The target was a tRNA/rRNA methyltransferase SpoU type domain-containing protein from Bacteroidota.

Target sequence: MPAQGLGERLSAEAFGQAERLPVRLVLDNIRSGQNVGACFRSADAFRIDGLDLCGITCHPPHRDILKSALGASGHVPWNAYAETLSAVQHLQSTGWKVAAVEQAPNSVALQEWRPVQGERWALVLGNEVRGVAPEVLEACDRVVEMPQYGVKQSINVSVCAGVYLWQAALHLRHS

Starting minibinder sequence: RIRVEPVPDDDDPDNTLYTVIIELGPDGDYIYGKIFYENDEPDPSLMSPYERIAYEAFLEAKAQ

Every structure and every shift in binding described here was predicted by computation, not measured.

## Mutant 1: Thr19Tyr and Ile31Gln

Our first mutant paired Thr19Tyr, in the binder's second strand, with Ile31Gln, in its third, and was expected to reduce affinity. One side chain grew and the other turned polar. Neither this mutant nor the starting binder could be placed reliably on the target, so we had no contacts to explain the loss. The starting sequence remained our working design.

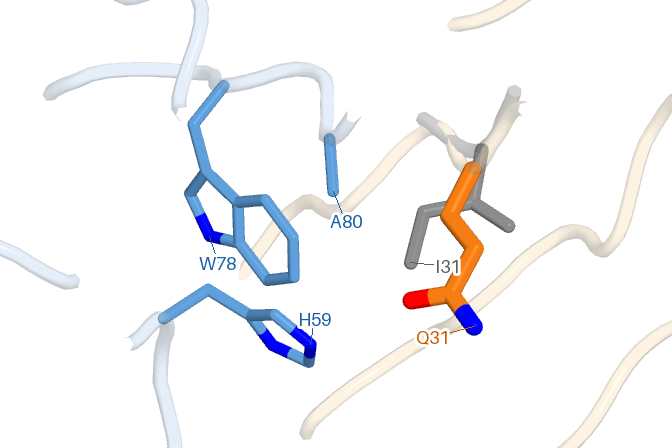
The binder's Ile31Gln is shown with target His59, Trp78 and Ala80, with the old side chain in gray, the new one in orange and target residues in blue. In every panel, a dashed line is a polar contact in that particular model; the text follows the consensus of the predictions, so the two can differ.

## Mutant 2: Lys34Phe and Tyr37Asp

Next came Lys34Phe and Tyr37Asp, both in the binder's third strand, and predicted affinity fell. Together they removed a positive charge and added a negative one, but with the binding arrangement still uncertain, we could not tell whether charge was the cause.

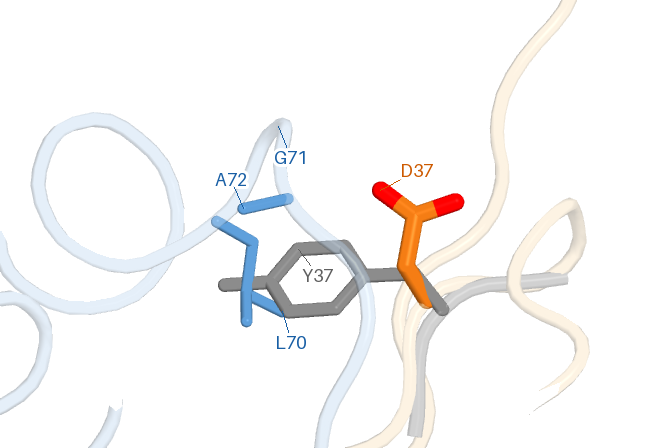
Tyr37Asp is shown with target Leu70, Gly71 and Ala72, with the old binder overlaid on the new pose.

## Mutant 3: Gly33Tyr

On its own, Gly33Tyr in the binder's third strand was expected to reduce affinity. Going from no side chain to a large aromatic ring demands space, and perhaps this position had none to offer. Without a dependable complex, that was only an inference.

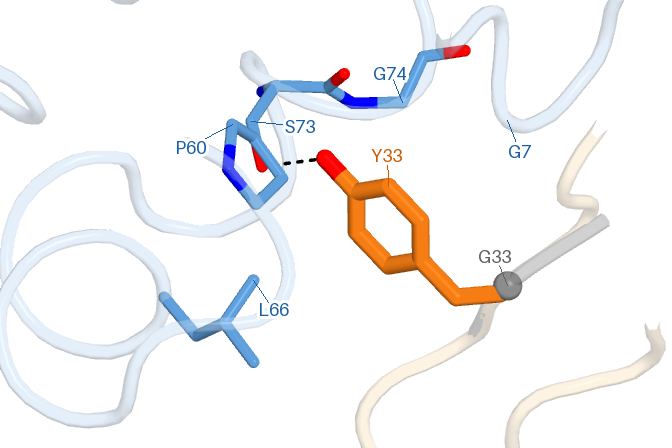
Gly33Tyr appears in an overlay with target Pro60, Leu66, Ser73 and Gly74.

## Mutant 4: Leu17Tyr and Thr19Ile

In the binder's second strand, Leu17Tyr with Thr19Ile lowered predicted affinity. Residues two apart on a strand point the same way, so both presumably reshaped one face of the sheet. How that face met the target was unresolved, and neither change was kept.

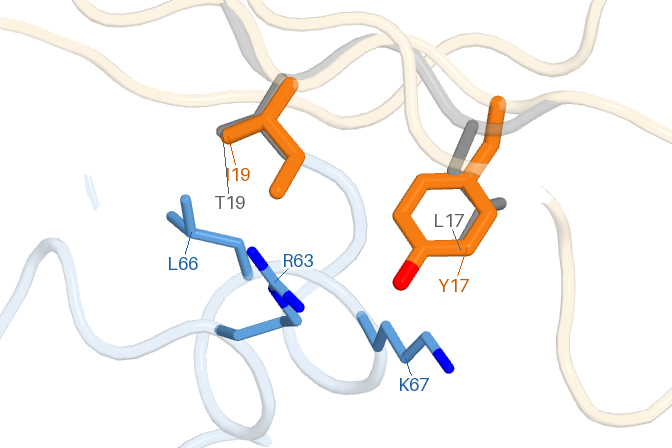
This overlay shows Leu17Tyr and Thr19Ile with target Arg63, Leu66 and Lys67.

## Mutant 5: Ile21Phe and Pro49Ile

Combining Ile21Phe in the second strand with Pro49Ile in the helix was expected to leave affinity about the same. This time we did get an interpretable complex. The binder's Phe21 rested against target His59 and Trp78, plausible partners for an aromatic ring, while its Ile49 made no consistent contact. With no clear gain, the working design stayed as it was.

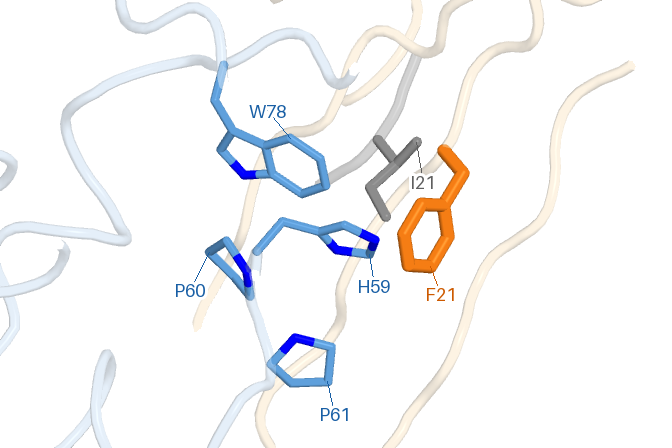
Ile21Phe is shown with target His59, Pro60, Pro61 and Trp78.

## Mutant 6: Tyr32Phe and Ile35Arg

Back on the binder's third strand, Tyr32Phe and Ile35Arg together were expected to reduce affinity. The first merely removed a hydroxyl, whereas the second put a long, charged side chain in place of a hydrophobic one. You might suspect the arginine, but this mutant gave no trustworthy pose and could not separate the two.

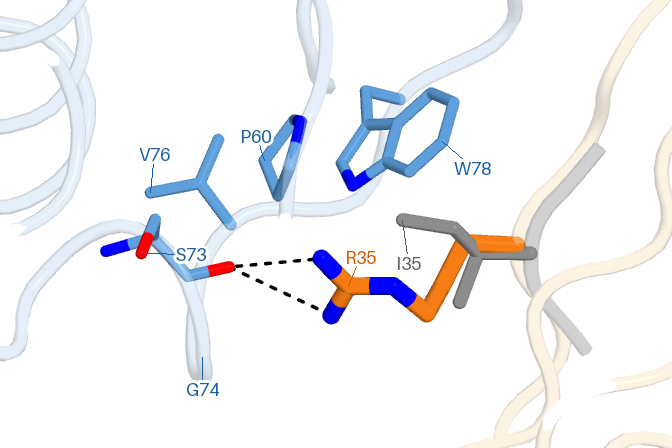
Ile35Arg appears in an overlay with target Pro60, Ser73, Gly74, Val76 and Trp78.

## Mutant 7: Asp29Tyr and Gly33Met

With Asp29Tyr in a binder loop and Gly33Met in the strand after it, predicted affinity dropped. That fitted the idea of limited room at binder position 33, although the loop change could also have been responsible. The placement on the target was again too uncertain to help.

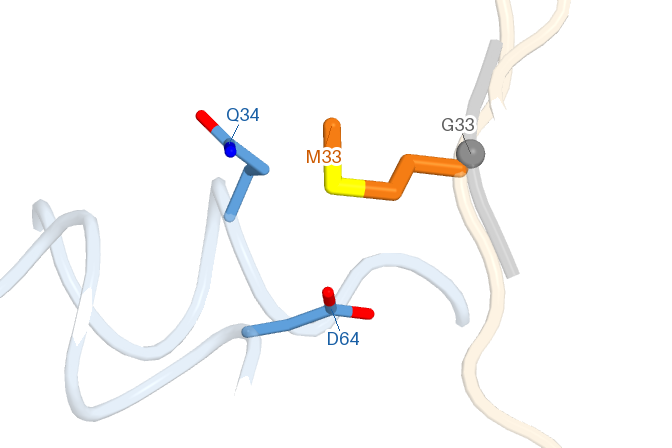
This overlay shows Gly33Met with target Gln34 and Asp64.

## Mutant 8: Ile31Leu

The single change Ile31Leu, in the third strand, was expected to enhance affinity greatly. Where the starting binder had no settled position, we now saw a defined complex. The binder's Leu31 nestled against target His59 and Ala80, and its backbone formed a hydrogen bond with the backbone of that alanine, as happens when strands pair edge to edge.

Why should an isomer matter so much? Isoleucine branches right beside the backbone, and leucine branches one carbon farther out. The leucine shape probably fitted this patch while letting the two backbones meet comfortably. This mutant became the working design.

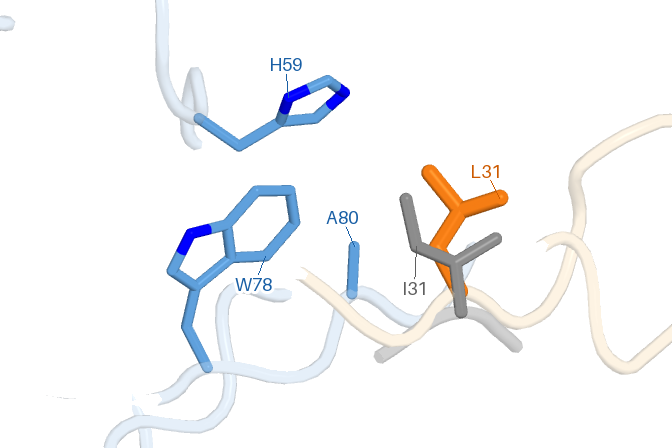
Ile31Leu is shown with target His59, Trp78 and Ala80.

## Mutant 9: Asp10Pro and Tyr32Phe

Adding Asp10Pro in a loop and Tyr32Phe in the third strand was expected to enhance affinity. The binder's Asp10 had formed a salt bridge with target Arg63, and the proline instead leaned on Leu66 and Lys67 of the target helix. Proline offers a nonpolar ring and stiffens a loop, which may have outweighed the lost charge pair.

At binder position 32, either ring lay against target Pro77, so the hydroxyl seemed dispensable. Elsewhere, the binder's Glu51 gained a salt bridge to target Arg20 and contact with Pro77, while the binder's Lys34 left that proline and came near the similarly charged arginine. We could not divide the credit, and both changes were carried forward.

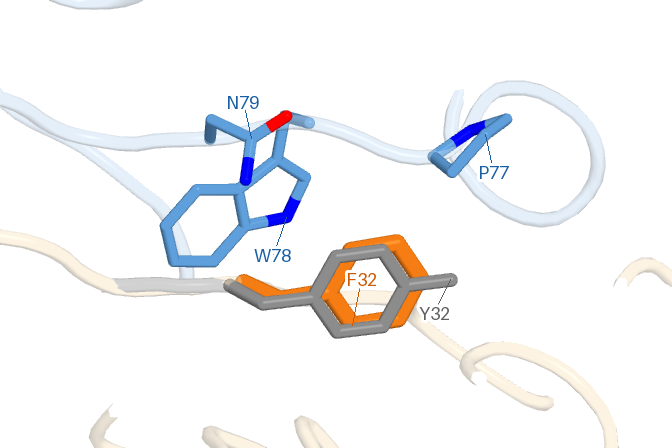
Tyr32Phe is shown with target Pro77, Trp78 and Asn79.

## Mutant 10: Gly33Leu and Glu51Leu

Two leucine changes, Gly33Leu in the third strand and Glu51Leu in the helix, were expected to reduce affinity sharply. The binder's Gly33 had shared a backbone hydrogen bond with target Trp78, and its Glu51 had engaged target Arg20 and Pro77. Afterwards, no reliable complex remained. Leucine cannot form a salt bridge, and in place of glycine it may have crowded the paired strands, so either change could have done the damage.

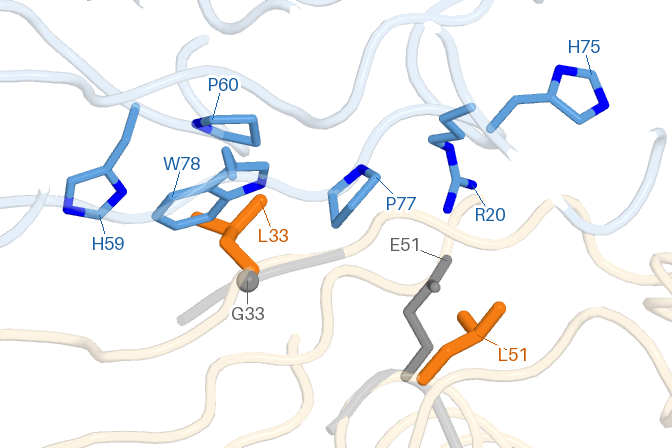
Gly33Leu and Glu51Leu are laid onto the earlier pose, with target Arg20, His59, Pro60, His75, Pro77 and Trp78.

## Mutant 11: Ile21Leu and Tyr30Trp

Pairing Ile21Leu in the second strand with Tyr30Trp in the third brought a large fall in predicted affinity. The local contacts did not explain it. The binder's Leu21 still touched target Trp78, and its Trp30 kept target Asn79 and Tyr81, even adding a hydrogen bond to that tyrosine and contact with target His90.

Farther away, binder Lys34 regained target Pro77, but binder Glu5, Thr19 and Leu31 lost touch with target Pro61, Pro60 and His59, respectively. Perhaps the new shapes eased the sheet away from that target loop. We kept neither change.

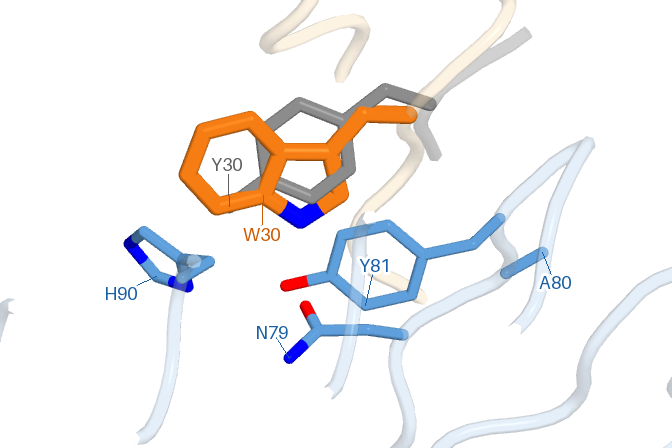
Tyr30Trp is shown with target Asn79, Ala80, Tyr81 and His90.

## Mutant 12: Ile35Gln

Ile35Gln, alone in the third strand, was expected to reduce affinity severely. The binder's Ile35 had sat against target Pro60, Ser73 and Gly74, and with glutamine the binder could no longer be positioned with confidence. A flexible, polar amide was probably a poor substitute for a compact hydrophobic group beside a proline ring.

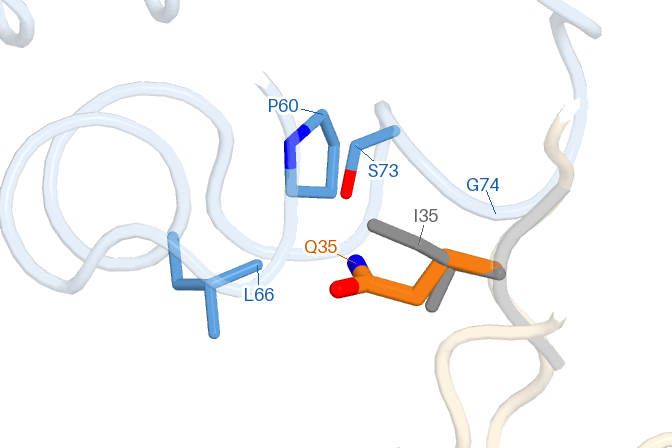
Ile35Gln is laid onto the earlier pose, with target Pro60, Leu66, Ser73 and Gly74.

## Mutant 13: Tyr30Phe and Ile35Gln

When Tyr30Phe accompanied Ile35Gln on the same strand, predicted affinity was again far below that of the working design. The binder's Tyr30 had rested on target Asn79 and Tyr81, but with the pose now uncertain, we could not see whether phenylalanine did likewise. The glutamine had already caused a large loss alone, so we learned little about the tyrosine's hydroxyl.

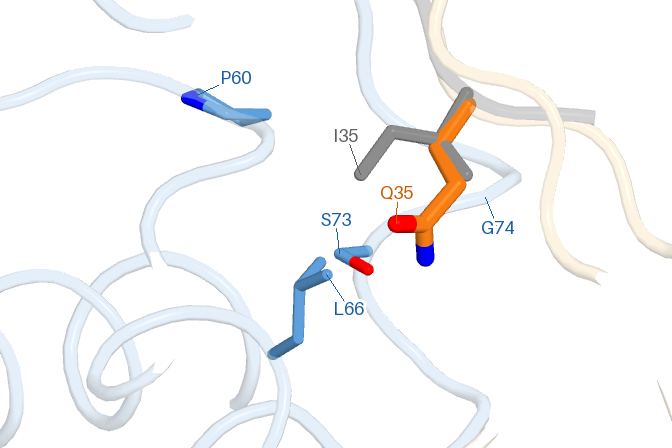
This mutant's Ile35Gln appears in an overlay with target Pro60, Leu66, Ser73 and Gly74.

## Mutant 14: Ile35Gly

What about removing that side chain altogether? Ile35Gly was expected to reduce affinity greatly. The isoleucine's packing vanished and the binder shifted, with its Gly35 now forming a backbone hydrogen bond to target Trp78.

In the new arrangement, binder Val7 reached target Leu66, and binder Asp9 and Leu17 reached target Leu70. Meanwhile, binder Glu5 lost target Pro61, and binder Pro10 lost target Leu66 and Lys67. Taken with the glutamine result, this suggested that hydrophobic bulk here helped hold the strands in register, and the isoleucine stayed.

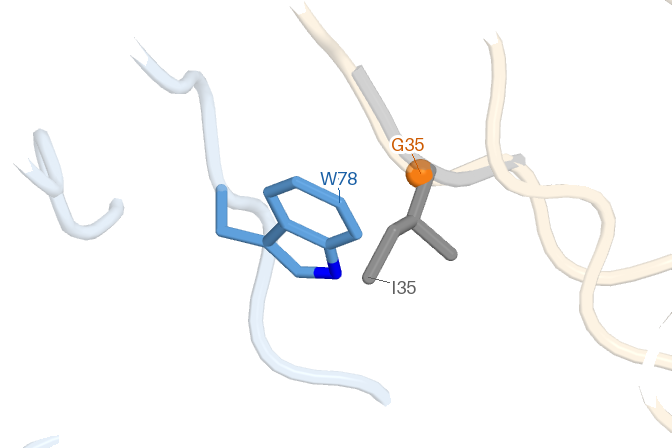
Ile35Gly is shown with target Trp78, with the old binder overlaid on the new pose.

## Mutant 15: Leu31Ile

Leu31Ile restored the starting residue in the third strand, and predicted affinity fell steeply. The isoleucine kept contact with target His59 and Ala80, retained the backbone bond to that alanine, and also touched target Trp78. However, the hydrogen bond from its backbone to target Asn79 was missing.

The effects spread, too: binder Pro10 lost target Lys67, and binder Lys34 lost its hydrogen bond to the backbone of target His75. Branching beside the backbone may have disturbed the seating of the whole strand. Leucine had now been favored in two backgrounds, and we retained it.

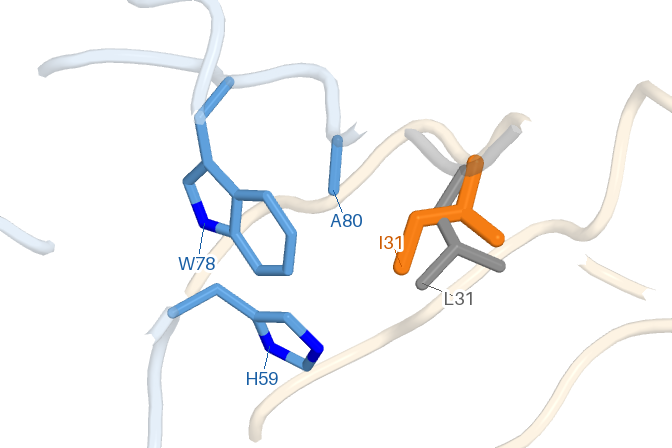
Leu31Ile is shown with target His59, Trp78 and Ala80.

## Mutant 16: Asp29Thr and Tyr37Ala

Asp29Thr, in the loop before the third strand, and Tyr37Ala, toward that strand's far end, were together expected to enhance affinity. The binder's Thr29 kept the aspartate's backbone hydrogen bond with target Ala82 and added packing against it, plausibly through its methyl group.

The binder's Tyr37 had touched target Gly71 and Gly74, with a hydrogen bond to the former's backbone, whereas the small alanine met target Ala72. Nearby, binder Ile35 traded target Ser73 and Gly74 for Leu66, binder Val7 reached the same leucine, and binder Asp40 gained a hydrogen bond to the backbone of target Ser73. Removing the ring may have allowed a closer fit, though neither change was tested alone. Both entered the working design.

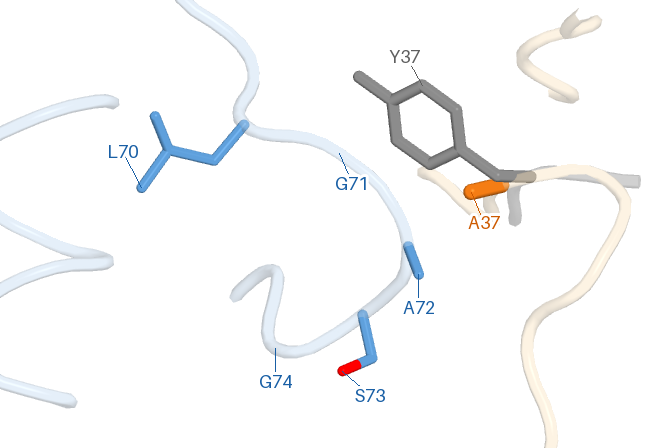
Tyr37Ala is shown with target Leu70, Gly71, Ala72, Ser73 and Gly74.

## Mutant 17: Leu17Tyr and Gly33Met

Leu17Tyr in the second strand, together with Gly33Met in the third, was expected to reduce affinity drastically. Binder Leu17 had touched target Leu66, and binder Gly33 had paired with the backbone of target Trp78, but the mutant had no dependable placement. Crowding at the former glycine was again plausible, although the bulkier tyrosine may have contributed. Neither change was kept.

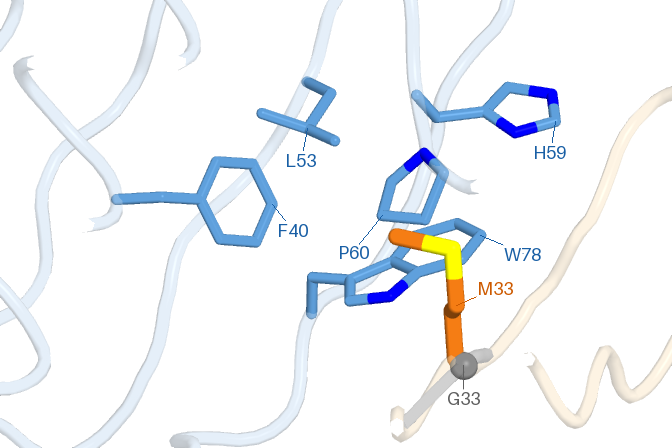
Gly33Met is laid onto the earlier pose, with target Phe40, Leu53, His59, Pro60 and Trp78.

## What the predictions favored

That left mutant 16 as the best design overall. It carried Asp10Pro, Asp29Thr, Ile31Leu, Tyr32Phe and Tyr37Ala, had a confidently modelled interface, and was expected to bind far more strongly than the starting binder.

Final sequence: RIRVEPVPDPDDPDNTLYTVIIELGPDGTYLFGKIFAENDEPDPSLMSPYERIAYEAFLEAKAQ

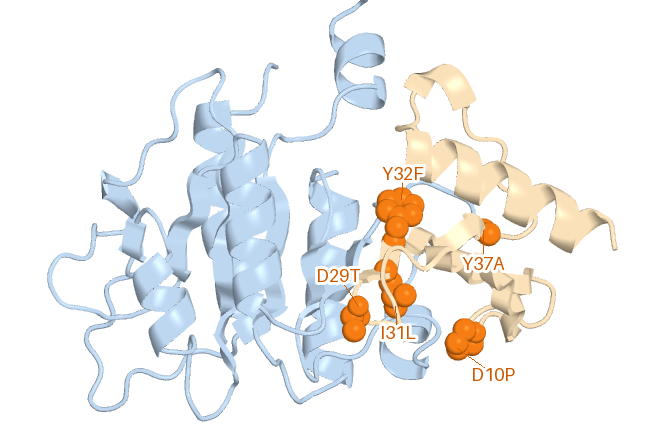
The whole final complex is shown with the target in pale blue, the binder in pale orange and the side chains that differ from the start as orange spheres.

So what did this target want? The predictions favored a binder strand running along the target's own, with backbone hydrogen bonds from binder positions 29, 31 and 33 to target Ala82, Ala80 and Trp78. The clearest side-chain preferences, each backed by single changes, were on that binder strand: leucine at 31 against target His59 and Ala80, glycine at 33, and hydrophobic isoleucine at 35 against target Pro60 and Leu66.

Around that core, the favored binder covered target Leu66 with nonpolar Val7, Pro10 and Leu17, and set its Ile21 against target Trp78. Its aromatic Tyr30 and Phe32 lay on target Tyr81 and Pro77, and its acidic Glu51 met target Arg20. It also had threonine at 29 and a small alanine at 37. These features rested on contacts or paired changes, so they were less certain individually.

The predictions argued against isoleucine at binder position 31, a bulky side chain at 33, and a polar or absent one at 35. More tentatively, they disfavored tyrosine at 17, leucine at 21 with tryptophan at 30, and loss of the acid at 51. Extra contacts at one spot were no guarantee of higher predicted affinity when the rest of the sheet lost its fit.